The target was a putative Fis-like DNA-binding protein from bacteria: MKFNQVTQNKKKKFNGEGRQLGHQVSKSMRKYFKELDGENPTDIYNMVLKEVELPLLEIVMRECNDNQSKASKILGINRGTLRTKLKEHKLL

The starting design was a 68-residue minibinder: GEEEFERIKAQYRAAFAEPIEALFHTEPGSPEALRLLEELLGLILSFMVVVAAYLREKREEREREAAQ

Predicted structure:
Amino acid sequence: MKFNQVTQNKKKKFNGEGRQLGHQVSKSMRKYFKELDGENPTDIYNMVLKEVELPLLEIVMRECNDNQSKASKILGINRGTLRTKLKEHKLL
Amino acid sequence: GEEEFERIKAQYRAAFAEPIEALFHTEPGSPEALRLLEELLGLILSFMVVVAAYLREKREEREREAAQ
């Protein structure tokens, strides 16, 4: 199966009945760009990333009983990257 | 202000945790997993709007103070 075919199939699944993910994304992005109004997108990205990353790392480490090798495999990142993120969030 | 924004960040951190934890117990690619991913994406996008608004408000306050 070609990579593009897999990606398109996942996009079709996200267009489920009763919910319009593409519509919600478009609506939210228009609001975001309206509010952005001269702000630095890098600052926004970093703030949002840090706030999402914290609960993600807390939950993964708990589910893995603090096993960094297992957690890194679940997250799809190498152990060094995981350790750096854990230190950044003061979880190490 | 800054205190209200800190409270809003904590609320979003808690809101992110619910679908993230549920995803760990959900079959990948299942309808429930897709619903949880949609919920998480919506929370992230709404938080981006809130952060953009806060940073603009903070910049405008600095500009008013500099003009005094």

The site was mostly helical, with a hydrophobic stretch including the target's Val48, Val52, Leu56 and Ile59, flanked by acidic residues such as Glu35, Glu39, Glu51 and Glu63. The binder's first helix lay along the target from Met47 to Glu63, while its second ran from the target's Leu21 past Tyr32 to the loop bearing Asp37 and Glu39. Every structure and outcome described here came from a model's prediction, not from an experiment. Each variant was built on the incumbent, the best design up to that point, and compared with it.

After F5Y, R13H, L55M and R56F, the predicted affinity for the target was far lower. In the starting binder, Phe5 had touched the target's Met47, Arg13 had formed a salt bridge with its Glu51, and Leu55 had rested against its Glu39. Binder Arg56 had paired with the target's Glu35 and made hydrogen bonds involving the backbone nearby. Phenylalanine cannot supply that charge or those side-chain bonds, a plausible cost, but the variant could not be placed reliably and no single edit could be blamed.

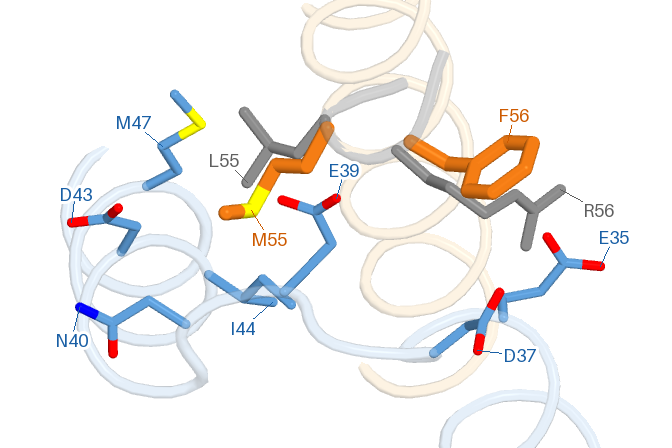
R56F and L55M near target Glu35, Asp37 and Glu39, overlaid on the incumbent's pose, with old side chains gray, new ones orange and target residues blue. Dashes in these pictures mark polar contacts in a single prediction; a bond that most other predictions lack is treated as absent in the text.

For E38A, A52Y and A53Y, the computed effect on binding was unfavorable. Binder Glu38 had touched the target's Leu21, Ala52 had sat against its Tyr32 and Glu35, and Ala53 also against Glu35. Alanines let a helix approach closely, so two tyrosines may have crowded this spot, although the model offered no dependable arrangement to confirm it.

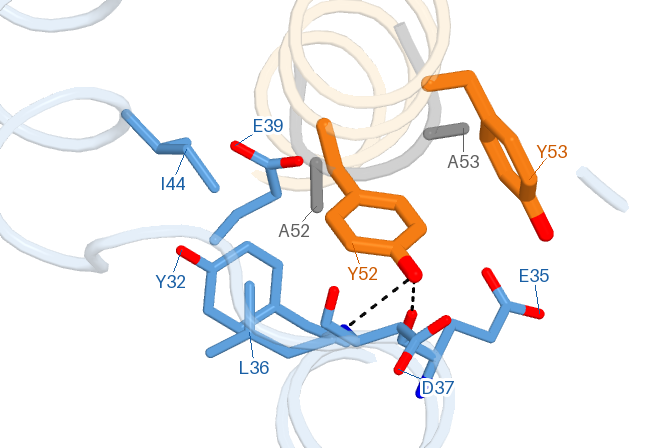
A52Y and A53Y beside target Tyr32 and Glu35.

Together, E21Q, F24Y, E39W and G42Q were expected to improve binding, and this variant became the incumbent. Binder Glu21 had formed a salt bridge with the target's Arg62 but lay close to the like charge of its Glu63. Neutral Gln21 hydrogen-bonded to both and still touched Ile59, so an amide seemed to suit this mixed-charge spot. Binder Gln42 reached the target's Leu21, where glycine had made no steady contact. Binder Tyr24 kept only target Glu63 among the phenylalanine's partners, and Trp39, like the glutamate before it, had no steady partner. The credit belonged to the set as a whole.

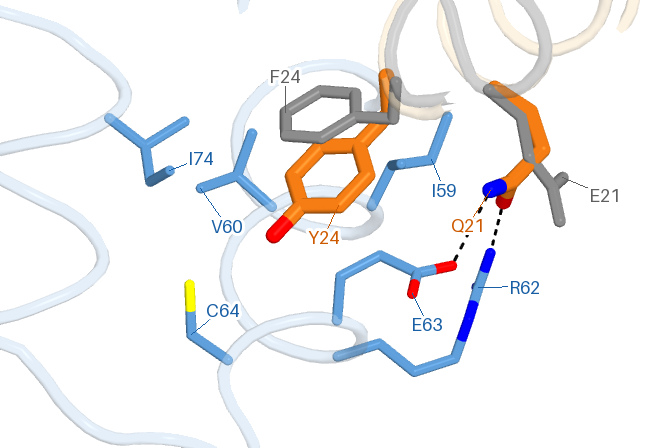
F24Y and E21Q with target Ile59, Arg62, Glu63 and Ile74.

With the reversions Y24F and W39E under evaluation, the result was a looser predicted binder than the incumbent. Binder Phe24 regained the target's Ile59, Val60 and Ile74 alongside Glu63, while position 39 again made no steady contact. The contacts did not explain the loss. It did suggest that at least one of Tyr24 and Trp39 was useful, and that touching more of the target need not mean binding it better.

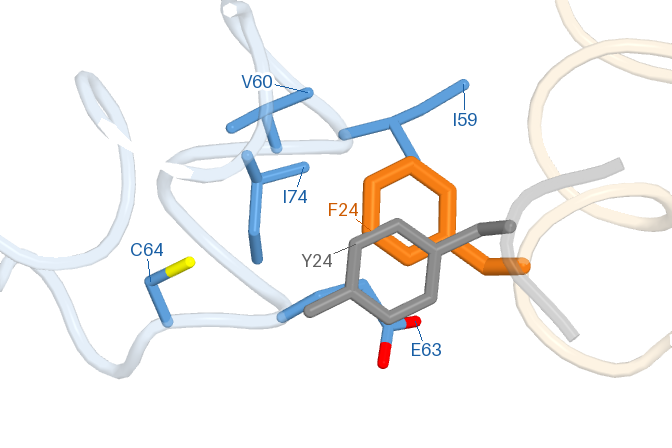
Y24F among target Ile59, Val60, Glu63 and Ile74.

When I20A, E38R, A52V and R56A were made, predicted binding went down sharply, and the binder's placement became uncertain. Binder Ile20 had filled space against the target's Leu56 and Ile59, and Arg56 had engaged its Glu39. Alanines would strip away most of both side chains. Meanwhile, binder Arg38 reversed a charge beside the target's Leu21, and Val52 added bulk near its Tyr32. Any of these could have contributed.

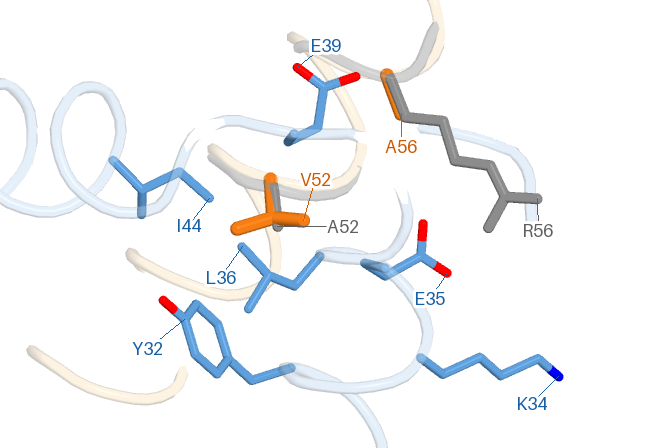
A52V and R56A near target Tyr32, Glu35 and Glu39, overlaid on the incumbent's pose.

Given F47Y, V50M and E57Q, the variant was expected to fall short of the incumbent. Binder Tyr47 met the same target residues as phenylalanine had, Val48 and Glu51. Binder Met50 newly reached the target's Met1, and position 57 stayed clear of the interface. Elsewhere the binder gained contacts with the target's Pro55 and Val25, but its Lys9 and Arg13 no longer nestled against target Glu51. That loosening may have outweighed the gains.

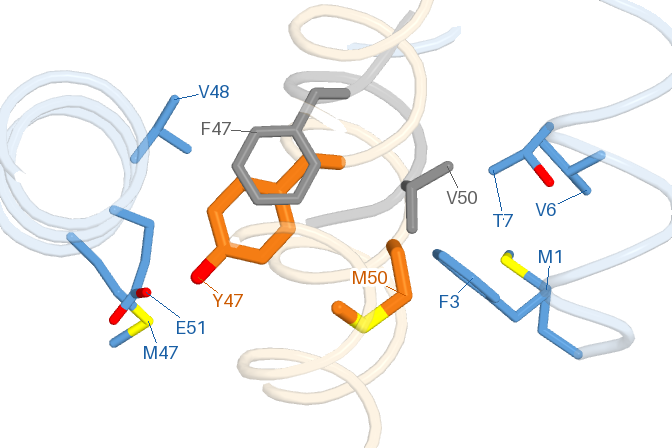
F47Y and V50M with target Met1, Val48 and Glu51.

After K9R, Q11D and A17F, the modelled affinity was lower. Binder Arg9 added a salt bridge to the target's Glu51, which lysine had simply touched, and also reached its Met47. Binder Phe17 covered the target's Pro55, Glu58 and Ile59, where alanine had only grazed the surface, and position 11 had no steady partner either way. Binder Arg13 lost some contact with target Glu51, but otherwise the interface looked richer and offered little explanation.

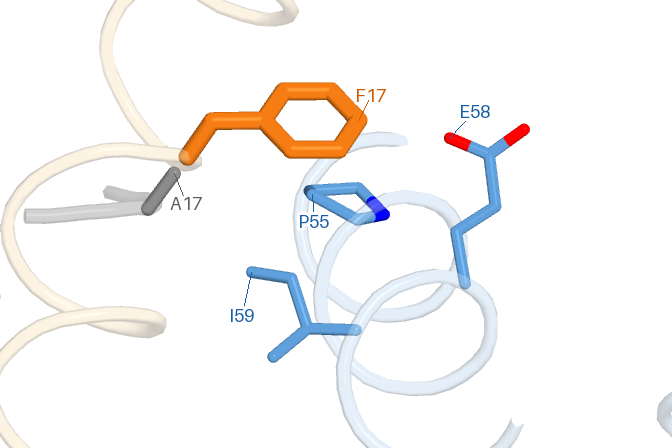
A17F against target Pro55, Glu58 and Ile59.

The predicted effect of Q42E and I44K on binding was strongly unfavorable. Binder Gln42 had lain against the target's Leu21, and binder Ile44 against its Val52. Both edits brought a charge to a nonpolar neighbor, and burying a charge costs it the water that normally surrounds it. This was a likely reason, though no trustworthy model of the complex emerged.

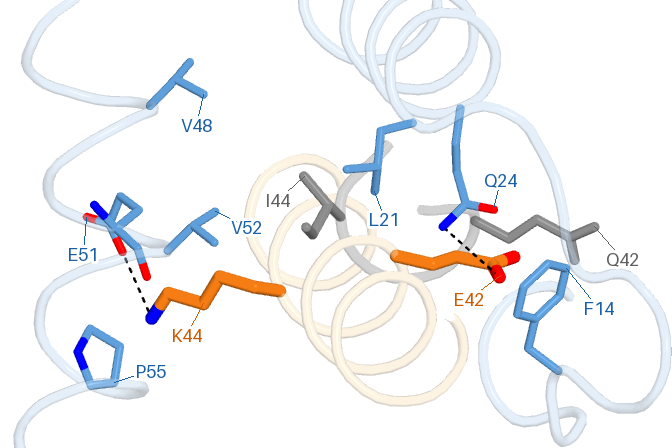
Q42E and I44K near target Leu21, Val48 and Val52.

Q21E and L55E were expected to weaken binding. Binder Glu21 recovered its salt bridge with the target's Arg62, but traded away the glutamine's hydrogen bonds and again sat near target Glu63. Binder Glu55 kept the leucine's contact with target Glu39 while putting a second negative charge beside it. Repulsion at either place, or both, could account for the result.

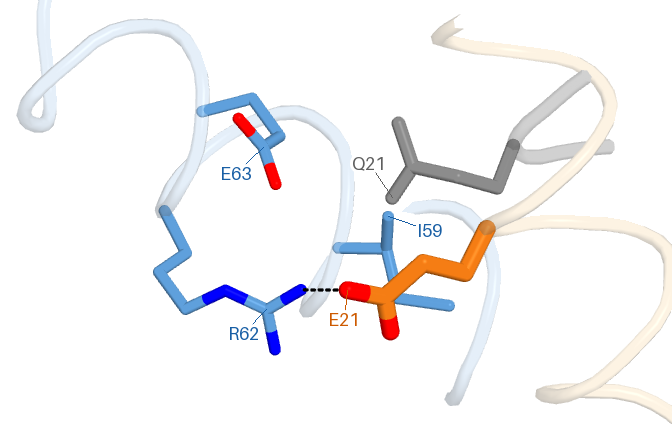
Q21E beside target Ile59, Arg62 and Glu63.

The variant carrying L41Y and I44V was a looser binder than the incumbent in the prediction. Binder Tyr41 made fuller contact with the target's Val25 than leucine had. Binder Val44, one carbon smaller than isoleucine, only brushed the target's Val48 and Val52, and binder Ala52 lost touch with target Tyr32. Together with the lysine variant, this suggested that binder position 44 needed both nonpolar character and enough reach.

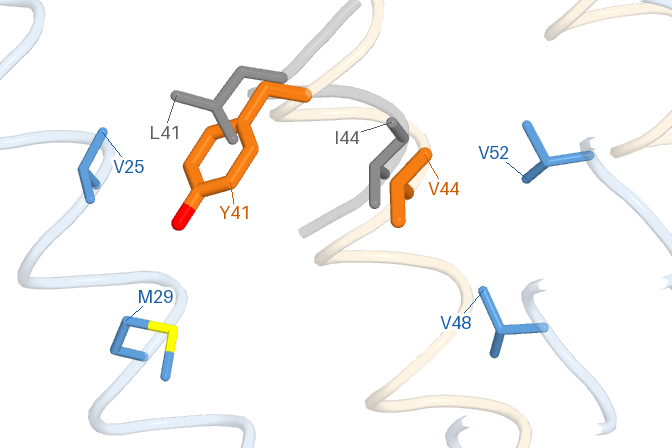
I44V and L41Y with target Val25, Val48 and Val52.

With Y12P and R56M, computed binding went down steeply, leaving no credible docked structure. Binder Tyr12 had no steady target contact, but proline within a helix lacks the backbone hydrogen that holds the turn together and may have disturbed the fold. Binder Met56 offered length without the arginine's positive charge beside the target's Glu39. The two possible costs could not be separated.

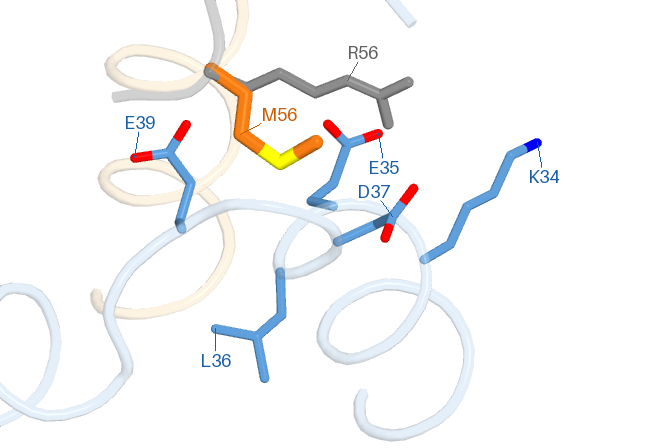
R56M near target Glu35, Asp37 and Glu39, overlaid on the incumbent's pose.

Given E18D, Y24D, L45V and V51I, the variant was expected to fall far short of the incumbent. Binder Tyr24 had leaned on the target's Glu63, so aspartate would replace a ring with a like charge. Binder Val51 had fitted among the target's Ile44, Met47 and Val48, perhaps with little room to grow. Binder Leu45 had touched target Val25, and Glu18 had no steady partner. With the new complex unresolved, the cause remained open.

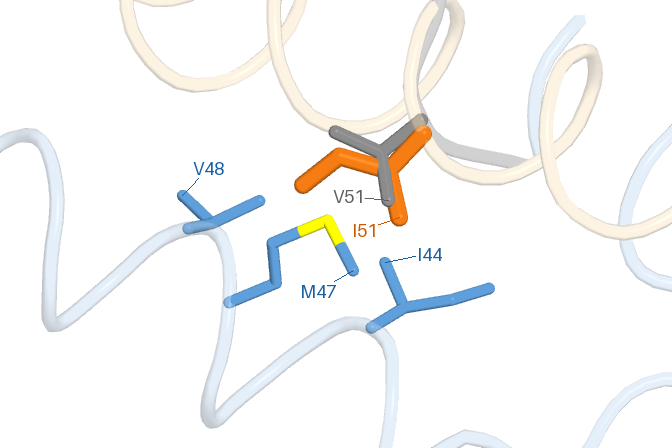
V51I among target Ile44, Met47 and Val48, overlaid on the incumbent's pose.

After R35E, E38L and F47R, the predicted affinity was higher, and all three were carried into the new incumbent. Binder Arg47 kept the phenylalanine's contact with the target's Val48 and added a salt bridge to its Glu51. Arginine's hydrocarbon stem and charged tip seemed suited to such a border between nonpolar and acidic surface. Binder Arg13, in turn, switched its salt bridge from target Glu51 to Glu58. Binder Leu38 gave the target's Leu21 a nonpolar partner in place of glutamate, and binder Glu35 newly touched target Phe14. The binder's Phe5 lost target Met47, and the individual contributions were not isolated.

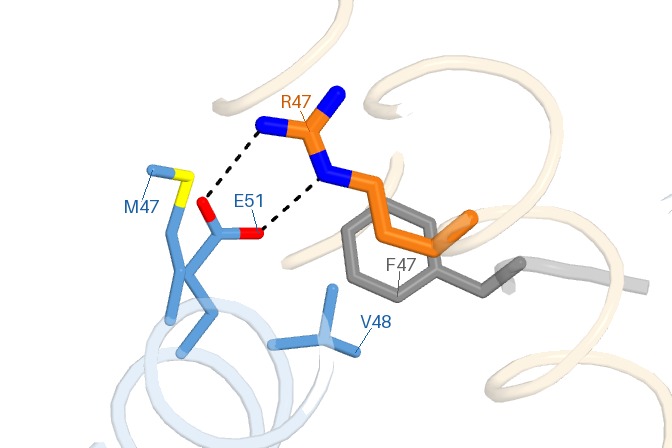
F47R beside target Met47, Val48 and Glu51.

For I20Y and E35Y, the modelled effect on binding was heavily unfavorable. Binder Ile20 had been seated among the target's Pro55, Leu56 and Ile59, where a tyrosine ring may have been too large. The other tyrosine replaced the binder glutamate touching target Phe14. The model could not settle where this variant sat, so crowding remained an inference.

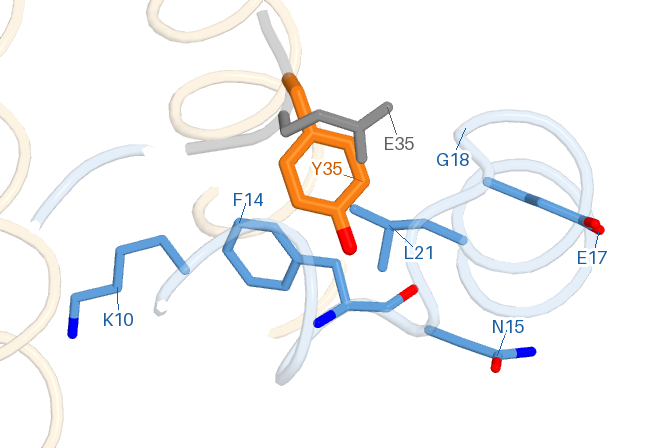
E35Y near target Lys10, Phe14 and Leu21, overlaid on the incumbent's pose.

Y24N, E27F, L41M and R56Y were expected to weaken binding greatly, and gave no reliable binding geometry. In the incumbent, binder Tyr24 spanned the target's Glu63 and Ile74, Leu41 touched its Val25, and Arg56 formed a salt bridge with its Glu35. Binder Glu27 sat in a loop without a steady partner. Asparagine would cover less than the ring, and tyrosine, like the earlier replacements for Arg56, had no positive charge for the acidic patch.

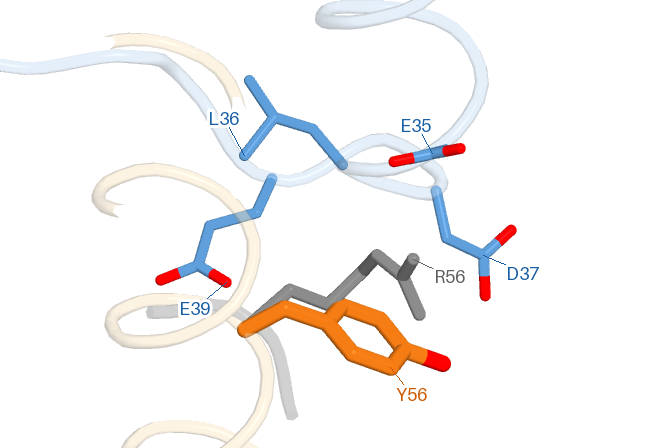
R56Y beside target Glu35, Asp37 and Glu39.

When I20V and V49Q were evaluated, the result was a much looser predicted binder than the incumbent, with its position in doubt. Valine would shorten the binder's reach toward the target's Pro55, Leu56 and Ile59. Glutamine put a longer, polar group where binder Val49 had met the target's Lys31 and Tyr32. Smaller and larger residues at binder position 20 had now both accompanied large losses, hinting at a close fit, though other edits were always present.

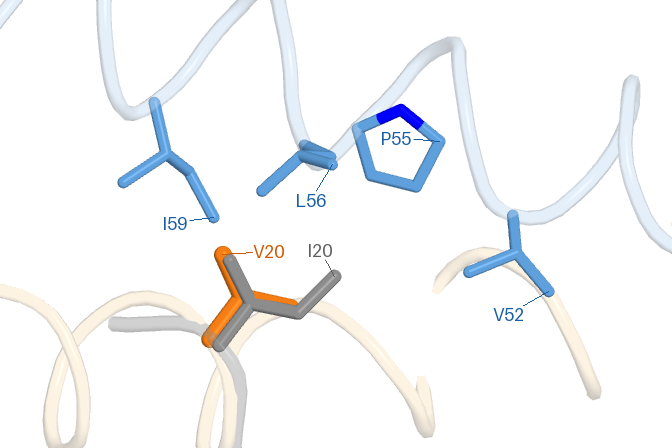
I20V among target Pro55, Leu56 and Ile59, overlaid on the incumbent's pose.

With R13H and L45V, predicted binding went up, and this variant took over as the incumbent. Binder His13 exchanged the arginine's salt bridge with target Glu58 for a hydrogen bond, kept its contact with Leu54 and added Pro55. The compact ring may have fitted well now that binder Arg47 was pairing with target Glu51. Binder Val45 touched the target's Ser28 and Met29, just as leucine did in the preceding incumbent. Both edits had earlier appeared in variants predicted to be far weaker, which shows how companions and background can mask an acceptable edit.

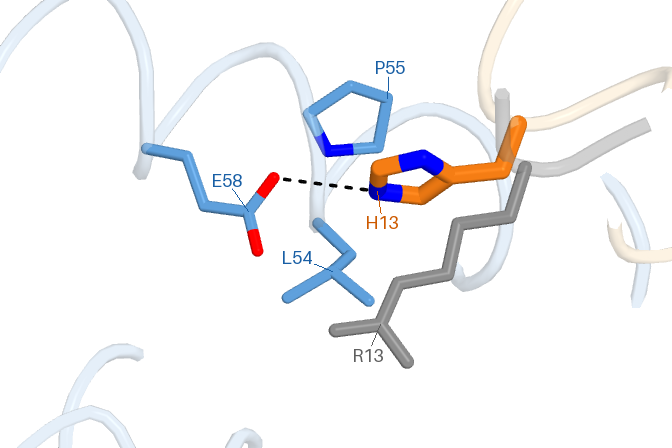
R13H with target Leu54, Pro55 and Glu58.

Given L36Q, L38Y, R47Y and V50L, the variant was expected to fall well below the incumbent in binding. Binder Tyr47 touched the target's Val48 and Glu51 but could not keep the arginine's salt bridge. Binder Tyr38 stayed against target Leu21, Gln36 gave up a faint contact with target Phe3, and Leu50 just skimmed target Met1. The whole binder shifted, gaining contacts with the target's Met47 and Pro55 while its Met48 parted from target Ile44. The lost charge pair and the altered seating were both plausible causes.

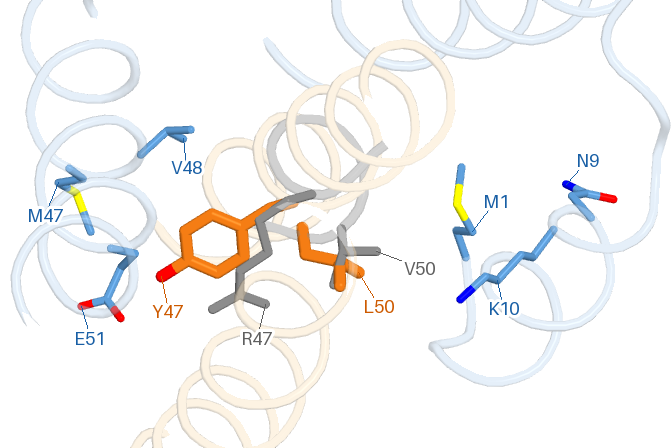
R47Y and V50L near target Met1, Val48 and Glu51.

The best design overall carried R13H, E21Q, F24Y, R35E, E38L, E39W, G42Q, L45V and F47R. It had a confidently modelled interface and was predicted to bind far better than the starting design: GEEEFERIKAQYHAAFAEPIQALYHTEPGSPEALELLLWLLQLIVSRMVVVAAYLREKREEREREAAQ

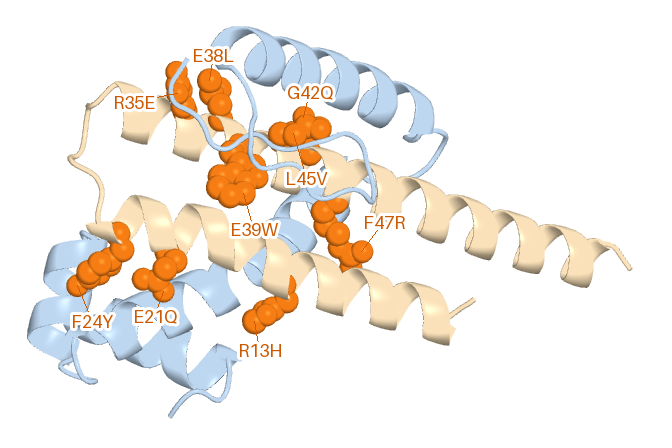
The whole final complex, with the target pale blue, the binder pale orange and the side chains that differ from the start as orange spheres.

For this target, the predictions favored a nonpolar core of closely matched side chains. In the binder, that meant Ile20 against the target's Pro55, Leu56 and Ile59, Phe16 and Ile44 against its Val52, Met48 and Val51 against its Ile44, and compact Val49 and Ala52 beside its Tyr32. Binder Leu38 covered target Leu21, Trp39 reached target Val6, and Gln42 hydrogen-bonded to target Ser28 and the backbone of Val25.

Around that core, they favored positive or neutral polar partners for the target's acids: binder Arg47 for Glu51, Arg56 for Glu35, Arg59 for Glu39, His13 for Glu58, and Gln21 and Tyr24 for Glu63. They disfavored variants that replaced binder Arg56, resized Ile20, shortened or charged Ile44, enlarged Ala52, put proline in a helix, or set acids against the target's Glu39 and Glu63. Because edits always came in groups, these preferences are inferences from recurring patterns, and added contacts alone were a poor guide to predicted binding.